# Side-chain swaps in a nanobody against acyl-CoA thioesterase

The target is an acyl-CoA thioesterase from Pseudomonadota.

Target sequence: MDAYGHLNNTLYFRFFEQARVEWIEQLGFPVRSEAESGPVIIHADCTFLIPVNYPATAEVRLYAGRPGRSSLMTWYELYVEGDERMYASGSAKVVWMHVETGKSAPLPDSVRALFPD

Starting nanobody, numbered sequentially along the chain: QVQLVESGGGLVQAGDSLRLSCAASGRSLAIIAMAWFRQAPGKEREFVAAIYWAGGRTYYADSVRGRFTISKDNAKNTVNLRMNSLKSEDTAIYYCAARNYYSFGRRQPESLFQYWGQGTQVTVSS

Every structure here, and every gain, loss or tie, is a computational estimate rather than a measurement.

## Round 1: A30F, N100Q and S103Y

If A30F, N100Q and S103Y go into the binder, is the complex more or less stable?

Result: Far less stable, by prediction.

In the parent, A30 in the CDR1 loop makes a backbone hydrogen bond with target A64 and nestles against A64, L114 and F115. In CDR3, N100 rests on target Y63, and S103 hydrogen-bonds to target E59. The variant has no reliable placement, so its contacts are unknown. The new rings may crowd sites suited to small residues, but no single swap can be blamed. The starting design remains the parent.

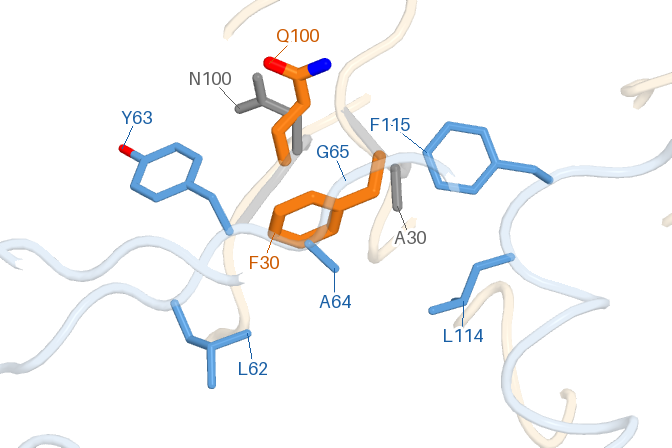
A30F and N100Q are laid onto the parent's pose near target Y63, A64, L114 and F115, with old side chains gray, new ones orange and target residues blue. Dashes in these pictures mark polar contacts in a single prediction; a bond that most other predictions lack is treated as absent in the text.

## Round 2: W53R

Does W53R give the target a stronger partner than the parent?

Result: No, a much weaker one is predicted.

W53, in the binder's CDR2, lies against target L114 and hydrogen-bonds to the backbone of target A113. Arginine can donate hydrogen bonds too, but it replaces a broad ring with a flexible, charged chain. That may suit this nonpolar patch poorly, at least in this parent. No convincing pose emerges, and the swap is dropped.

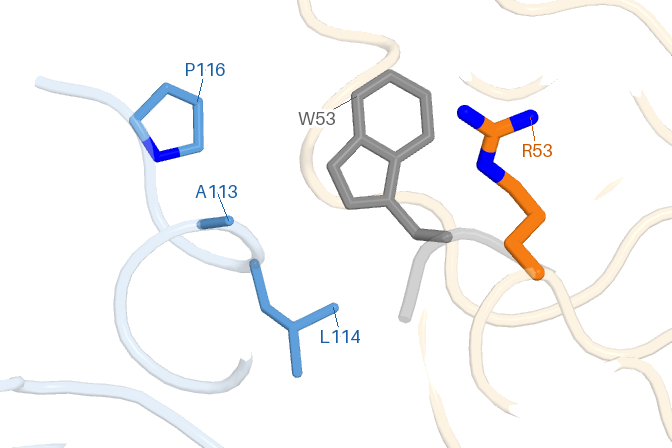
W53R is shown beside target A113, L114 and P116.

## Round 3: Y102A, S103Y and G105F

What is the binding outcome of Y102A, S103Y and G105F, all in CDR3?

Result: A predicted reduction.

Binder Y102 presses against target W23 and L62 and pairs its backbone with that of L62. Alanine could keep the backbone bond but cannot fill the ring's space. S103Y also replaces the serine bonded to target E59, while G105F adds bulk where glycine only grazes target T57 and A58. The variant's pose is uncertain, and any of these could matter. The parent stays.

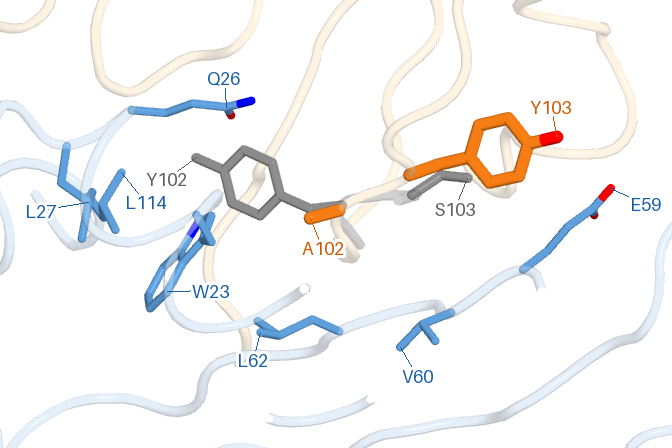
Y102A and S103Y appear with target W23, E59, V60 and L62.

## Round 4: N100L

Would N100L be a step backward for this binder?

Result: No, the prediction is closer to standing still.

Leucine leans on target Y63 just as asparagine does. The two are similar in size, which suggests that this CDR3 contact does not need the polar amide. With no clear gain, the parent keeps N100.

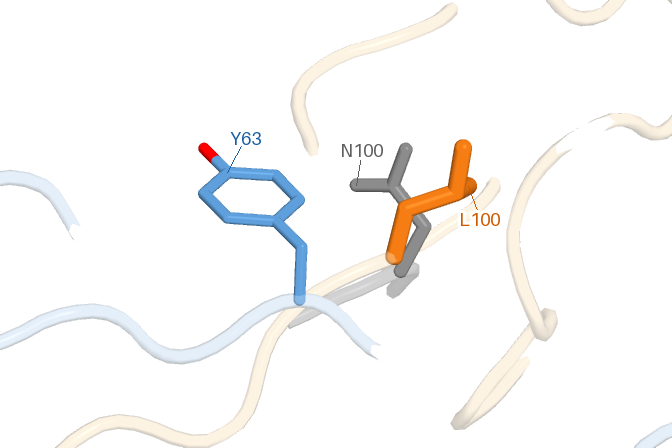
N100L is shown next to target Y63.

## Round 5: A30G, N100D and G105N

With A30G, N100D and G105N in place, does the complex gain or lose stability?

Result: It is computed to lose a great deal.

Glycine at binder position 30 removes the methyl group near target L114 and F115 and may loosen a hydrogen-bonded backbone. Aspartate puts a charge where N100 meets the ring of target Y63, and asparagine restricts the loop at G105. These remain possible causes, since the variant cannot be placed with confidence. None is carried forward.

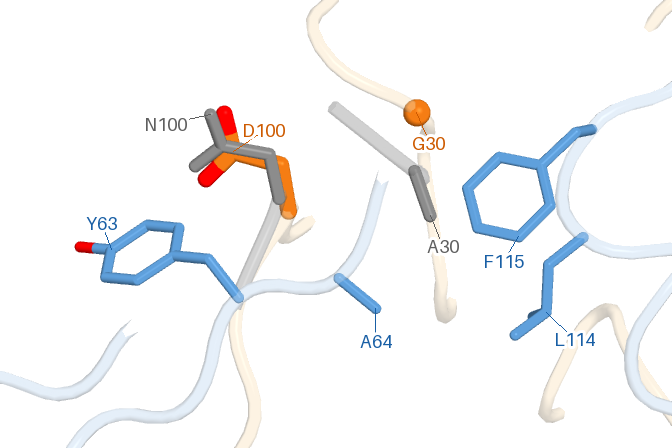
A30G and N100D appear with target Y63, A64, L114 and F115.

## Round 6: A30R, G105L and R106Y

Do A30R, G105L and R106Y make a stronger partner for the target?

Result: No, a far weaker one, as modelled.

A30R brings a long, charged chain to alanine's nonpolar site, and G105L enlarges a residue that hardly meets the target. In CDR3, R106 lies along target E59 and E81 and forms a salt bridge with E59, which tyrosine cannot do. No trustworthy pose is available to separate these effects, and the parent is unchanged.

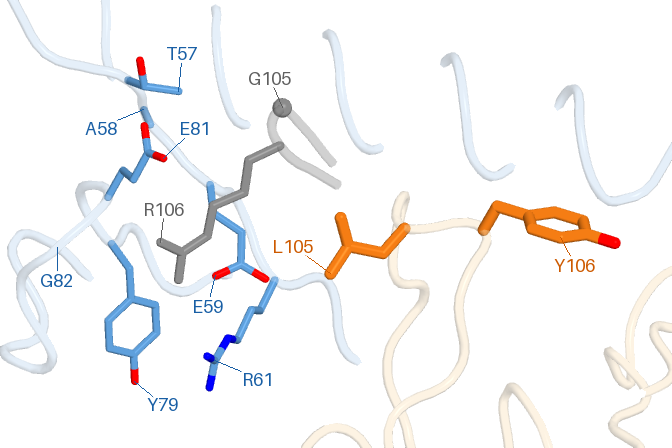
R106Y and G105L are laid onto the parent's pose near target T57, A58, E59 and E81.

## Round 7: Y101R

What does Y101R do to binding?

Result: It brings a large predicted reduction.

Y101, in the binder's CDR3, sits against R61 and Y63 on a target strand. Arginine gives up the aromatic face and would place a positive charge beside target R61. Lost packing and repulsion are both plausible, though the variant finds no dependable pose to show either. Y101 stays.

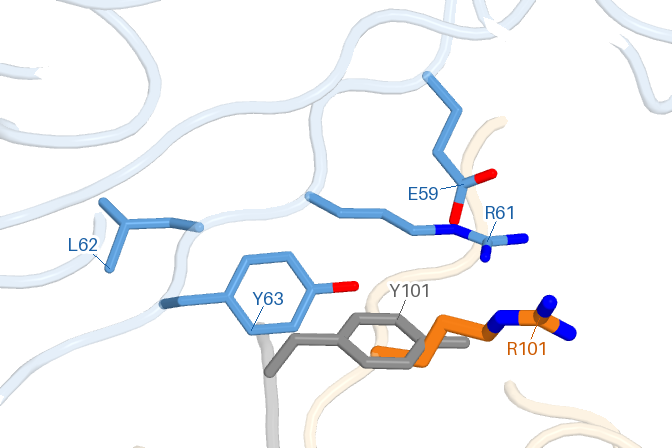
Y101R is laid onto the parent's pose beside target E59, R61 and Y63.

## Round 8: R106A

Does R106A set the binder back?

Result: No, predicted binding stays about level.

The salt bridge to target E59 disappears, along with this residue's packing on target E59 and E81. Instead, A106 makes a backbone hydrogen bond with target A58. The new bond may compensate, or the salt bridge may be worth little, as is common where water competes for the charges. The parent retains R106.

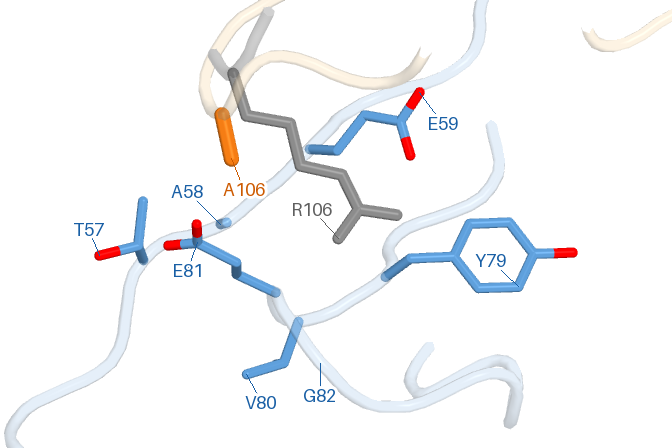
R106A is shown with target A58, E59 and E81.

## Round 9: Y101L

Is the complex more or less stable with Y101L?

Result: Much less stable, according to the prediction.

Leucine is uncharged, yet it too leaves the binder without a clear pose. Repulsion therefore cannot explain both swaps at this position. The likelier common cause is the loss of tyrosine itself, whose flat ring suits the flat groups of target R61 and Y63. The swap is discarded.

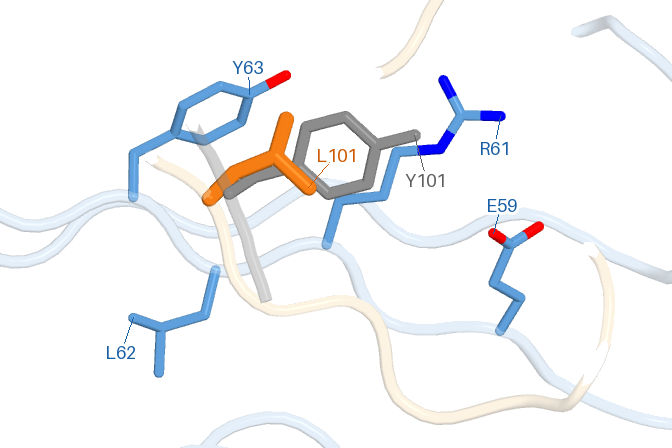
Y101L appears beside target R61, L62 and Y63.

## Round 10: L29F, A54W and Y102N

Does the target get a stronger partner from L29F, A54W and Y102N?

Result: No, it is expected to get a far weaker one.

In the parent, L29 in CDR1 touches target Y63 and W75, and A54 in CDR2 touches target L114. Both grow, while binder Y102 loses the ring that meets target W23. Crowding at 54 or lost packing at 102 could be responsible, but the pose is unresolved and no swap is isolated. The parent stands.

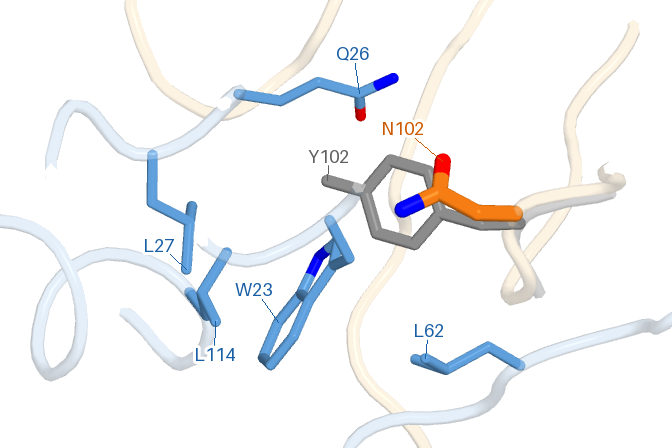
Y102N is shown with target W23, Q26 and L62.

## Round 11: L29F, W53R and G105R

How does binding respond to L29F, W53R and G105R?

Result: With a predicted improvement.

Binder F29 keeps leucine's partners, target Y63 and W75, and offers them an aromatic ring. R105 forms a salt bridge with target E59, out of glycine's reach. R53 loses tryptophan's hydrogen bond and only brushes target A113, L114 and P116.

Other contacts shift too. Binder I32 now meets target W23, binder S103 bonds to the backbone of target V60, and binder Y102 trades packing on target L62 for E22. Binder F104 comes away from target A19 and E22.

W53R alone is predicted to be very costly in round 2, so its companions apparently offset it or change its setting. We cannot divide the credit, and all three swaps enter the new parent.

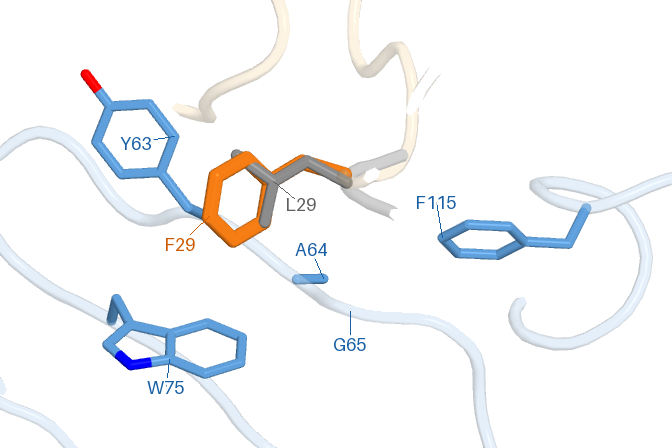
L29F appears beside target Y63 and W75.

## Round 12: F29I, G55L and Y101Q

Would F29I, G55L and Y101Q be a step backward?

Result: Yes, predicted binding worsens sharply.

The binder loses the ring facing target Y63 and W75 and the ring facing target R61 and Y63. Leucine also adds bulk in CDR2, where G55 skims target Q26 and L27. No reliable pose results. Rounds 7 and 9 make Y101Q a suspect, without clearing the others. The round 11 parent stays.

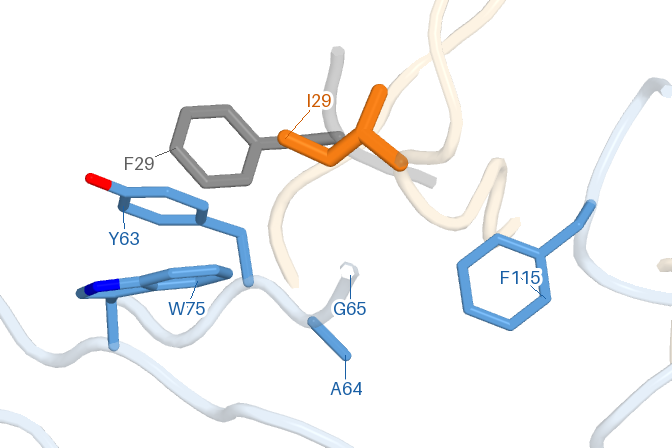
F29I is shown near target Y63 and W75.

## Round 13: R105Y

If R105Y goes in, does the complex become more or less stable?

Result: More stable, by prediction.

At this CDR3 position, the salt bridge to target E59 gives way to a hydrogen bond and packing with the same residue. Tyrosine may do better because it offers both a polar group and a broad surface. The gain comes even though binder A30 loses its packing on target A64 and binder S103 its bond to E59. Y105 joins the parent.

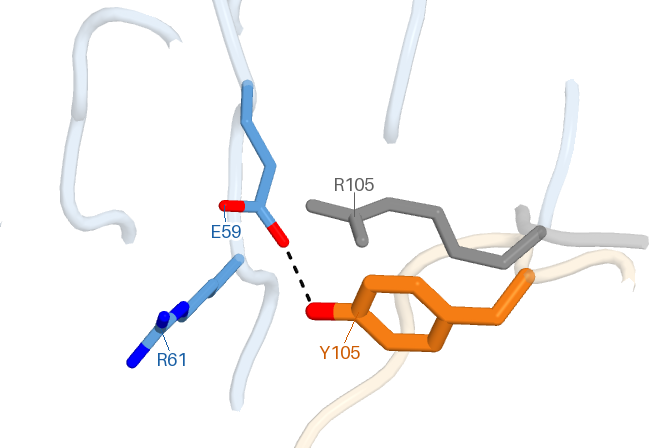
R105Y appears with target E59 and R61.

## Round 14: N100T, Y105R and S111D

Do N100T, Y105R and S111D yield a stronger partner than the parent?

Result: No, a much weaker one is computed.

Binder T100 only grazes target L62 and Y63, where asparagine rests on Y63. R105 lies against target E59 and restores the salt bridge, while CDR3 position 111 has no lasting contact before or after. Binder Y101 gains a hydrogen bond to target R61, binder S103 turns from the backbone of target V60 to E59, and framework N74 leaves target A113.

New polar contacts evidently do not guarantee a gain. Undoing round 13 probably explains part of the loss, but the contacts do not clearly account for its size. The parent is kept.

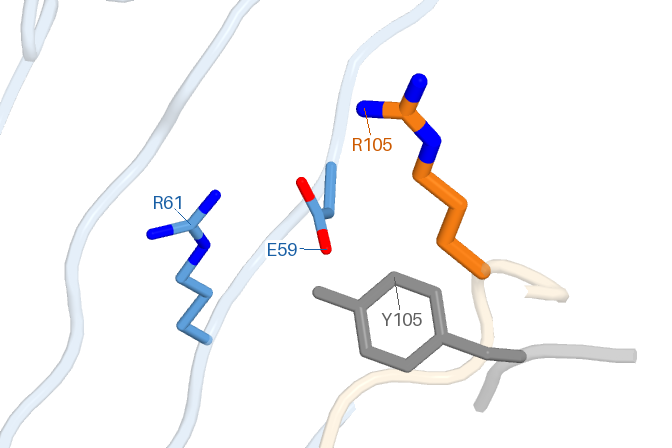
Y105R is shown beside target E59 and R61.

## Round 15: Y52I

What is the outcome for binding of Y52I?

Result: A large predicted reduction.

Y52, in the binder's CDR2, scarcely reaches target Q26, yet with isoleucine there is no credible pose. The contacts do not explain this, though the ring might support the binder's own loops. Y52 stays.

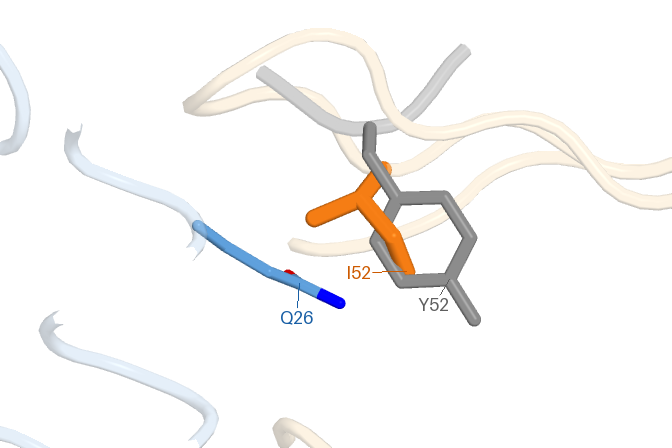
Y52I appears near target Q26.

## The final design

The best design overall comes from round 13 and differs from the start by L29F, W53R and G105Y. It is predicted to bind far better than the starting nanobody, with moderate confidence in the modelled interface.

Final sequence: QVQLVESGGGLVQAGDSLRLSCAASGRSFAIIAMAWFRQAPGKEREFVAAIYRAGGRTYYADSVRGRFTISKDNAKNTVNLRMNSLKSEDTAIYYCAARNYYSFYRRQPESLFQYWGQGTQVTVSS

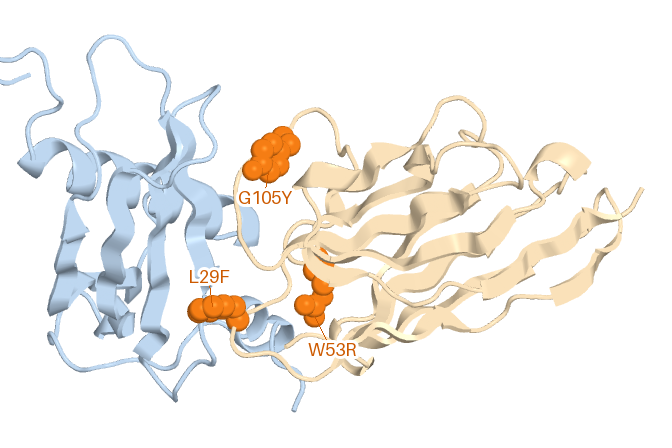
The whole final complex shows the target in pale blue, the binder in pale orange and the side chains changed by L29F, W53R and G105Y as orange spheres.

## What does this target want from a binder?

The predictions favor aromatic side chains along the target strand from E59 to Y63. Binder Y101 covers target R61 and Y63, and neither arginine nor leucine replaces it. At binder position 105, tyrosine suits target E59 better than arginine does. Binder F29 meets target Y63 and W75, and binder Y102 meets target E22, W23 and Q26 on a helix, although neither position is tested alone.

Hydrogen bonds to the target's backbone appear to align the loops: binder A30 with target A64, Y102 with L62, and S103 with V60. Keeping A30 and S103 looks safest, though that evidence comes from combined swaps. There is more freedom at binder 100 and 106, which tolerate leucine and alanine respectively in the starting design.

The predictions argue against removing the binder's tyrosines at 52 and 101, and probably 102, or introducing W53R on its own. They favor keeping the rings and backbone pairing intact over trading them for salt bridges.